# Side-chain swaps in a minibinder against a Copia-like domain

The target is the Retrotransposon Copia-like N-terminal domain-containing protein from Pentapetalae.

Target sequence: MAIVNLLPPSKGDHPGHLLVPIKLNRTNYPYWSKSMIHALTAKNKIGFINGSIEQPSEKDQPTEYTLWNQRNNMILSWLTHSVEPDLAKGVIHAKTAYQVWEDFKDQFS

Starting binder sequence: SEAERRRRKQRRDLRELARFFDMLIAKFQRKVARGEADDEETQQQMEKLRDFIRAQYEEARAAGFDRIARRLLRQYRQVEALL

Structure prediction before any mutation:
């Protein structure tokens, strides 16, 4: 199977884009999570929420750290726009998309 | 066997998704009927629903779940008719 992370970013990859057909609420996590996984997989970003793309050392790999952080922040923005407003509060305090994803999984699964 | 258990769960999950899709389609049909679906966010939601249904249709086809695949295809067409 080809590694999809070799595809260039879409020019439609903006932080404000809605990736899912309905925002996460307290009743729809199984459907929301599958839709979000589908969307992130199509964008070659699933590794940020499953942990397979690890944050580089800022000291030892400053260029890679900067690029990783930019992508992580974009995914955090997508996650924030993909949840109902009362749930977005918990996303604001998290530093990584992986942490947000694991927190939602623990809270709602 | 473990493979049989995985197939039964996959089919059940797709059926549950199809019921969820019916609820979302009904929601969007009502918004369209009321003239409340022209905003960019609602259009994006319907487009993402269509794309997600298509992905589930392809999964059902690949697994050989023909009845569920036909249901998902009808749902895909229902959303496409709203766009």

All structures and binding effects described here come from computation rather than measurement.

## Helices 1 and 2 against target P21, I22, Y31 and K34

The first variant carries L17Y, in binder helix 1, where leucine rests against target Y31 and K34. Scored against the starting design, its predicted binding is far worse. No reliable bound structure emerges, but tyrosine may be too bulky for the space leucine fills.

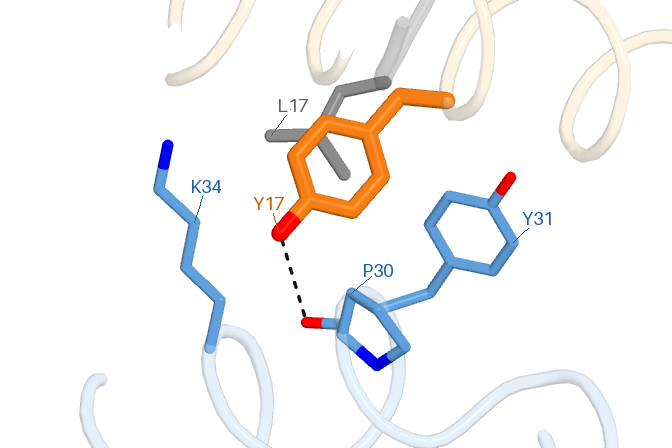
Binder swap L17Y, with the old side chain in gray, the new one in orange, and target P30, Y31 and K34 in blue. These views use one predicted model apiece and draw its polar contacts as dashes; the discussion ignores those that don't recur across predictions.

L24F+E59V changes a helix 1 leucine lying against target I22 and a helix 2 glutamate that forms a salt bridge with target K34. The pair makes for a far worse binder in the prediction. Its placement is uncertain, and crowding by the ring, loss of the charge pair, or both could be responsible.

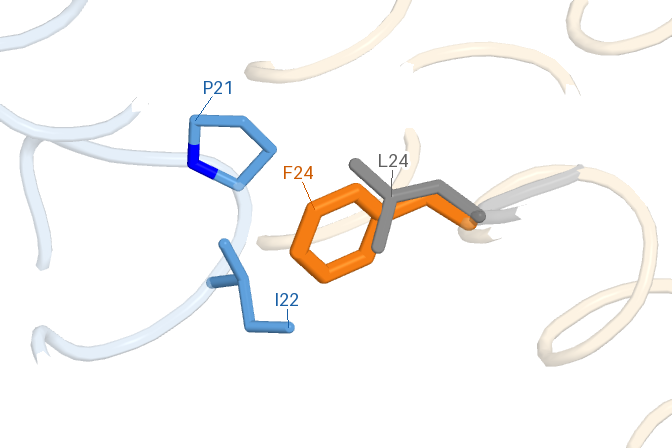
L24F beside target P21 and I22, with the variant overlaid on the earlier design's pose.

E59I alone replaces the binder glutamate paired with target K34. The computed verdict is detrimental. The model cannot settle on a binding position, but isoleucine has no charge to offer lysine, which suggests that the acidic group matters.

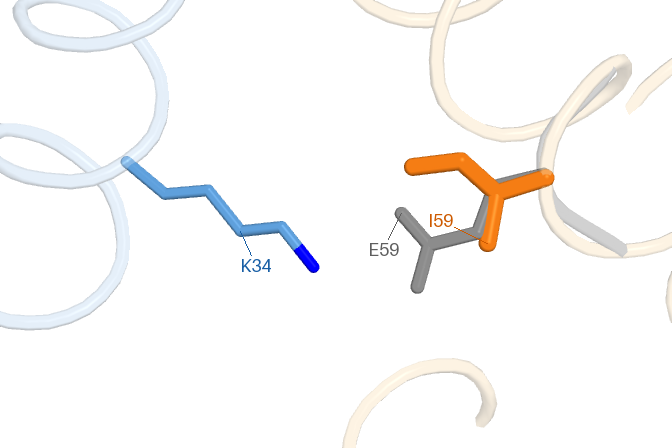
E59I and target K34, with the variant overlaid on the earlier pose.

L49I alters a helix 2 leucine that sits against target P21. Compared with the starting design, its predicted binding is worse, and its contacts are unresolved. Isoleucine is the same size as leucine but branches closer to the backbone, which may suit both the helix and the proline ring less well.

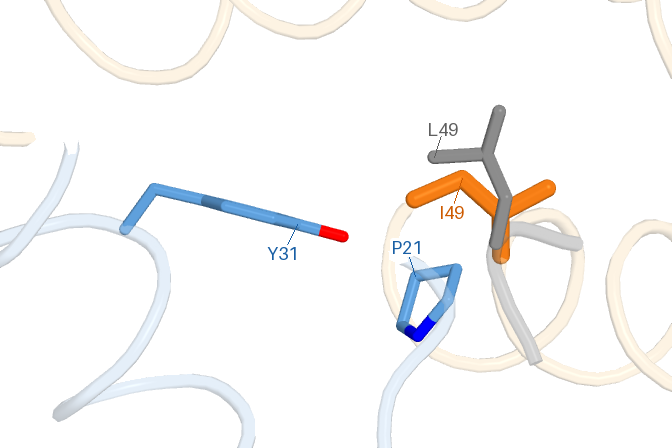
L49I near target P21 and Y31.

E16Y+E59Y replaces two binder glutamates, E16 grazing target Y31 and E59 pairing with target K34. These swaps are expected to make a far worse binder. No dependable complex is modelled. Losing the salt bridge is again a plausible cause, though the share of E16Y cannot be separated.

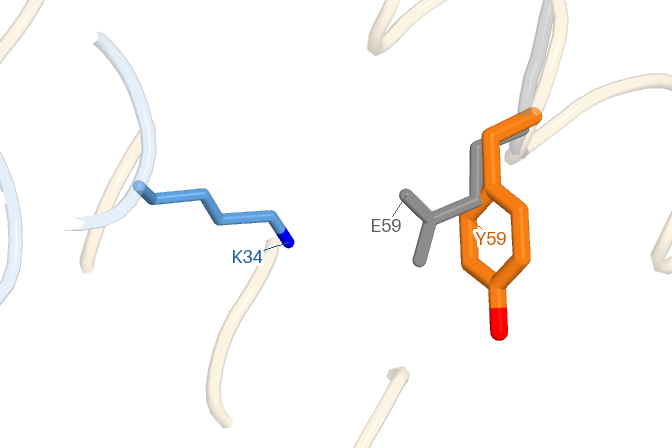
E59Y and target K34, with the variant superimposed on the earlier pose.

## The rim near target Y31

M23R, still made on the starting design, changes a helix 1 methionine with no consistent target contact. The predicted verdict is beneficial, and this becomes the best design so far. The arginine only brushes target Y31, too little to explain the gain, although a charged side chain may be better suited to the watery edge of an interface. M23R is carried forward.

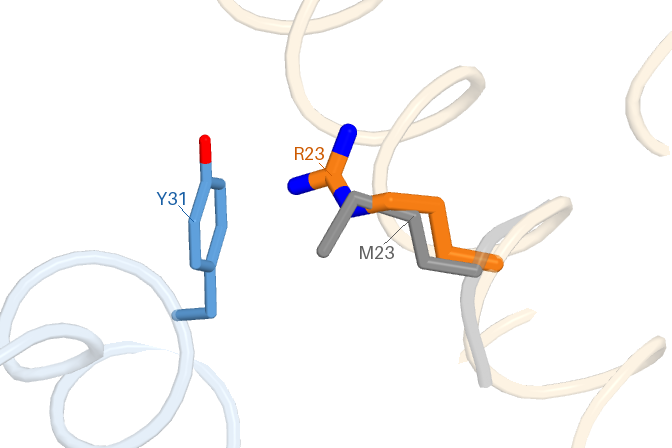
M23R beside target Y31.

## The target's loop and helix

L49I+F52W changes binder L49, on the target's loop residue P21, and binder F52, which lies across K34, S35 and H38 of the target helix. Scored against the best design so far, its predicted binding is far worse. The bound arrangement is unclear. Tryptophan may overfill the site, but L49I is already unfavorable in the starting design, so F52W cannot take all the blame.

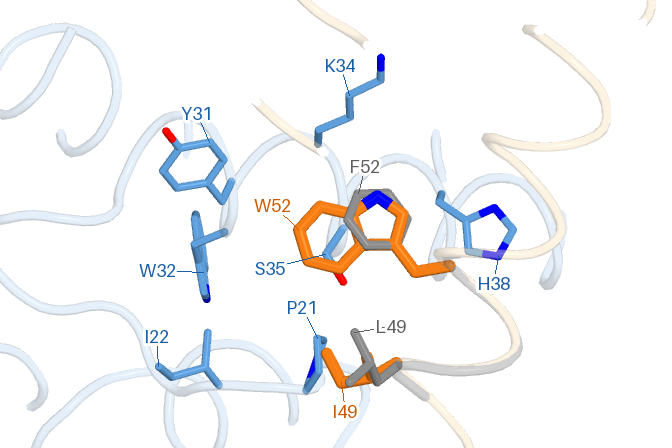
F52W and L49I among target P21, I22, Y31, W32, K34, S35 and H38, overlaid on the earlier pose.

E59L replaces a binder glutamate that, in the M23R design, makes only glancing contact with target K34. The swap makes for a far worse binder in the model, with no trustworthy placement. So light a contact does not explain the loss, but opposite charges attract even without close contact, and leucine would forfeit that attraction.

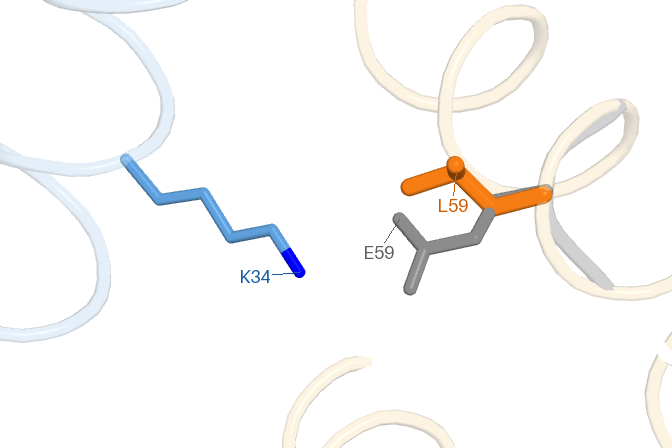
E59L and target K34, with the variant placed on the earlier pose.

L24Q changes a binder leucine that now nestles against both P21 and I22 of the target. The computed verdict is strongly detrimental. The new contacts are uncertain, but a polar amide is probably a poor partner for two nonpolar side chains that cannot replace its hydrogen bonds to water.

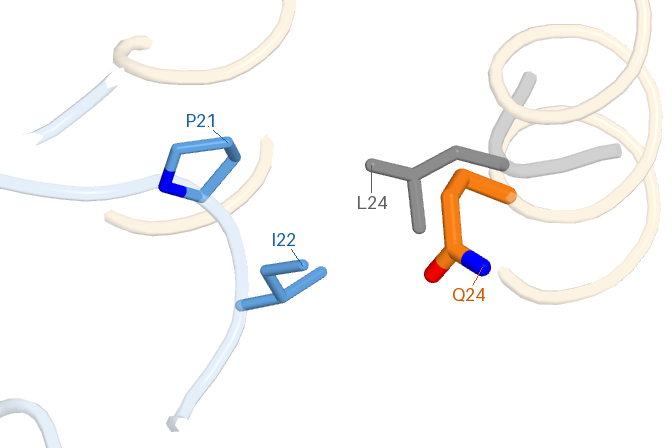
L24Q beside target P21 and I22.

E41Y+Q45M+K48Y+A55L reworks binder helix 2. E41 forms a salt bridge with target K23, Q45 meets target L18 and P21, K48 lies along target L19, V20 and P21, and A55 touches target H38. Against the best design so far, predicted binding is judged far worse, and no clear docking emerges. The lost charge pair, the lost amide or the added bulk could each contribute.

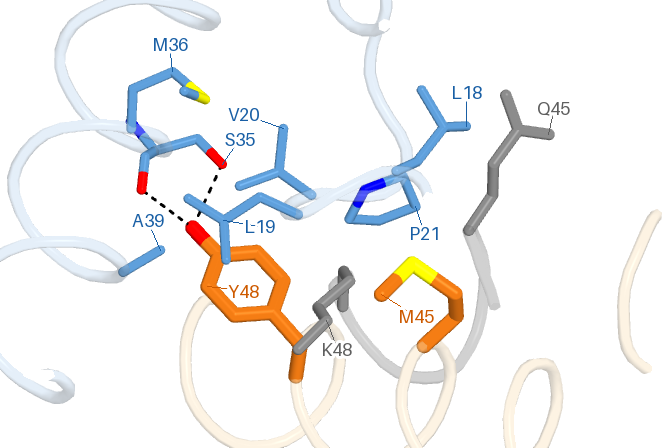
K48Y and Q45M with target L18, L19, V20, P21, S35, M36 and A39.

F52M removes the binder ring that covers target K34, S35 and H38. This makes for a far worse binder in the prediction. Although the complex is unresolved, the single swap suggests that a flexible chain cannot replace the broad, rigid face of phenylalanine.

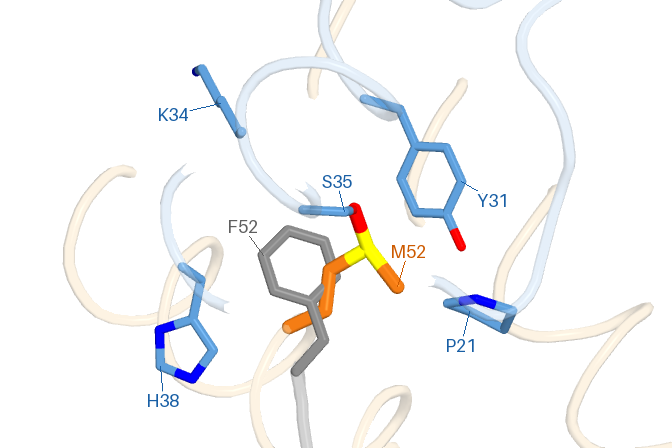
F52M among target P21, Y31, K34, S35 and H38.

L24K+Q45N alters two binder residues around target P21, with L24 also touching target I22 and Q45 target L18. The modelled verdict is strongly detrimental, without a reliable bound structure. Lysine would bring charge to a nonpolar patch, and asparagine may fall short of glutamine's reach, but neither effect is isolated.

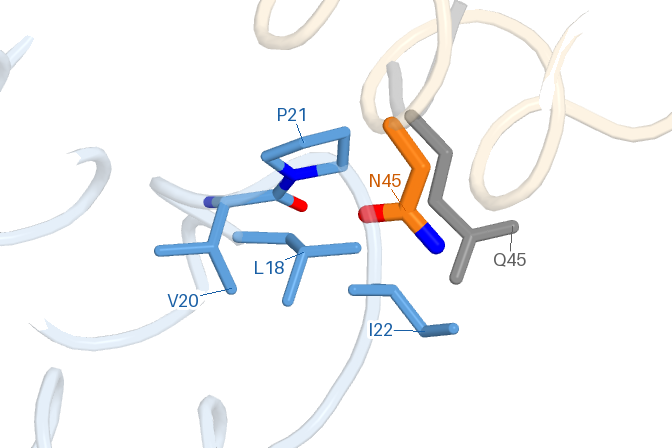
Q45N with target L18, V20, P21 and I22, overlaid on the earlier pose.

## Binder F20 and its surroundings

F20M replaces a helix 1 phenylalanine that leans on target Y31. Scored against the best design so far, its computed binding is far worse. Where the methionine would sit is uncertain, but it probably matches the tyrosine ring less well than phenylalanine does.

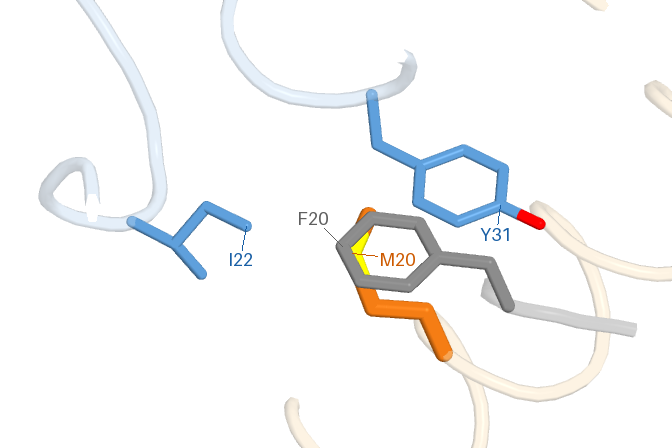
F20M near target I22 and Y31.

F20Y+K48F+F52A+E59Q changes binder F20 on target Y31, K48 on target L19 to P21, F52 on the target helix, and E59 at the fringe of target K34. Together they are predicted to make a far worse binder, with no settled position. Given the result for F52M, removing that ring is a reasonable suspect, though any of the swaps may contribute.

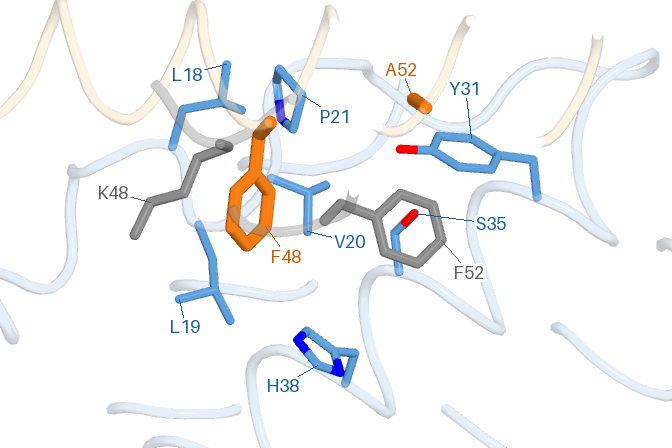
K48F and F52A with target L18, L19, V20, P21, Y31, S35 and H38.

L24Q+E59M replaces the binder leucine on target P21 and I22 and the glutamate skimming target K34. The predicted verdict is strongly detrimental, and contacts cannot be assigned. L24Q causes a large loss by itself, so this says little about E59M except that it offers no rescue.

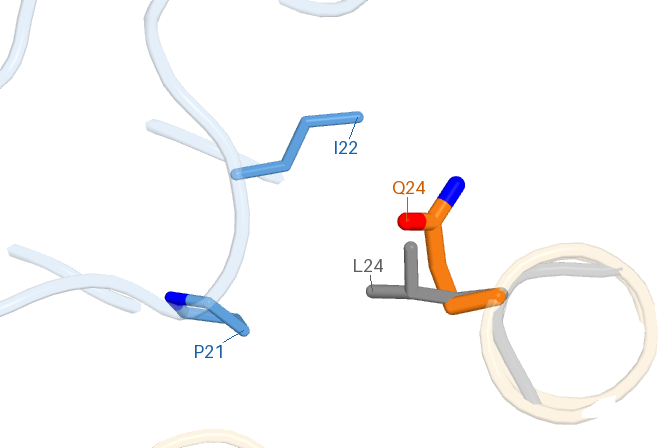
L24Q beside target P21 and I22, with the variant superimposed on the earlier pose.

F20L+L49Y+F52W+A55L changes binder residues that touch, respectively, target Y31, P21, the K34, S35 and H38 patch, and H38. Compared with the best design so far, its predicted binding is far worse. No convincing complex forms in the model. Shrinking one side chain while enlarging three may spoil the fit, even though the surface stays largely hydrophobic.

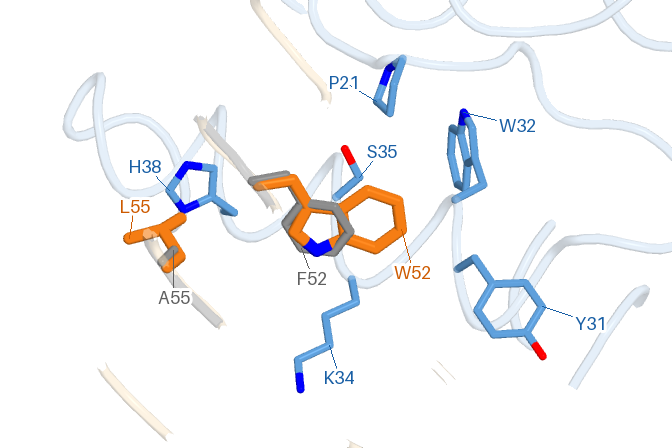
F52W and A55L among target P21, Y31, W32, K34, S35 and H38, overlaid on the earlier pose.

## The target loop from H17 to P21 and the binder's periphery

E16Q+K48A changes binder E16, which grazes target Y31, and binder K48, which runs along target L19, V20 and P21. The pair makes for a far better binder in the prediction, and both swaps join M23R in the best design so far.

Q16 still only grazes target Y31, while A48 keeps target V20 and P21 and gives up L19. Elsewhere, binder E41 gains contact with target L18, and binder Q44 with target H17. A small side chain at position 48 may let helix 2 settle closer to the loop, which would also fit the losses in variants carrying K48Y or K48F. Neither swap is tested alone, however, so the credit belongs to the pair.

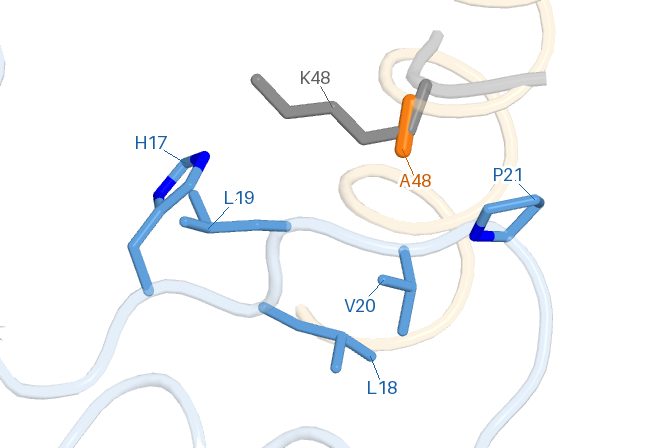
K48A beside target H17, L18, L19, V20 and P21.

E2P+D13E+R15E+V79A changes three residues in binder helix 1 and one in helix 3, none in sustained contact with the target. The computed verdict is beneficial, and all four swaps are kept. Only E13 reaches the target, lightly touching K34. A longer acidic side chain and a more negative helix might suit that lysine, but the contacts do not really explain the gain.

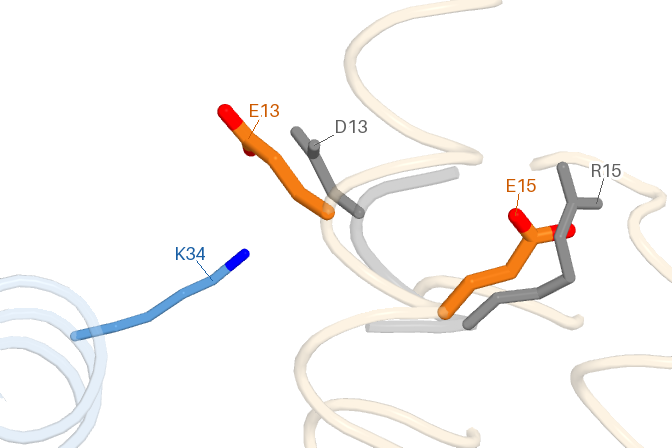
D13E and R15E with target K34.

## What this target wants from a binder

The best design overall carries E2P+D13E+R15E+E16Q+M23R+K48A+V79A. It is predicted to bind far better than the starting design, and its interface is modelled with confidence.

Final binder sequence: SPAERRRRKQRRELEQLARFFDRLIAKFQRKVARGEADDEETQQQMEALRDFIRAQYEEARAAGFDRIARRLLRQYRQAEALL

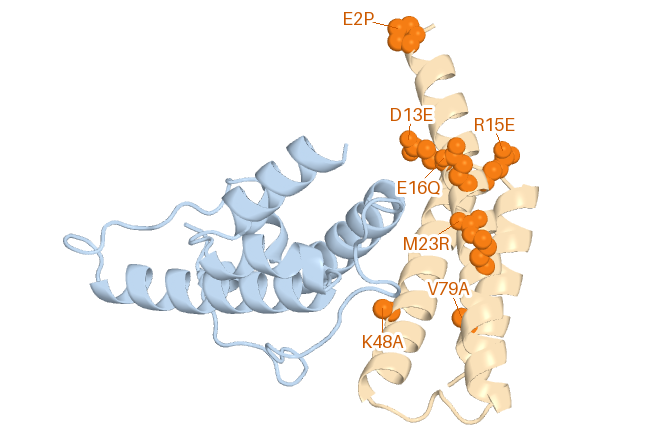
The whole final complex, with the target in pale blue, the binder in pale orange and side chains that differ from the start as orange spheres.

The predictions favor keeping a closely fitted hydrophobic center. In the binder, that means leucine at 17 against target Y31 and K34, phenylalanine at 20 against I22 and Y31, leucine at 24 against P21 and I22, leucine at 49 against P21, and phenylalanine at 52 against K34, S35 and H38. A single swap at each of these positions weakens predicted binding.

Around this center, the favored design has polar partners for the target's lysines and loop backbone. Binder E59 pairs with target K34, and every variant that replaces it fares worse. Binder E41 pairs with target K23, while binder Q44 and Q45 form hydrogen bonds to the backbone of target L18 and P21, respectively. Small alanines sit at binder 48, against target V20 and P21, and at 55, against target H38. Apart from E59, these preferences rest on modelled contacts and combined swaps, so they are less certain.

The predictions argue against polar side chains at binder 24, methionine in place of either central phenylalanine, nonpolar replacements for E59 and, more tentatively, extra bulk at 48 or 55. They favor leaving the center intact and adjusting its surroundings, with arginine at 23 and with alanine at 48 alongside glutamine at 16.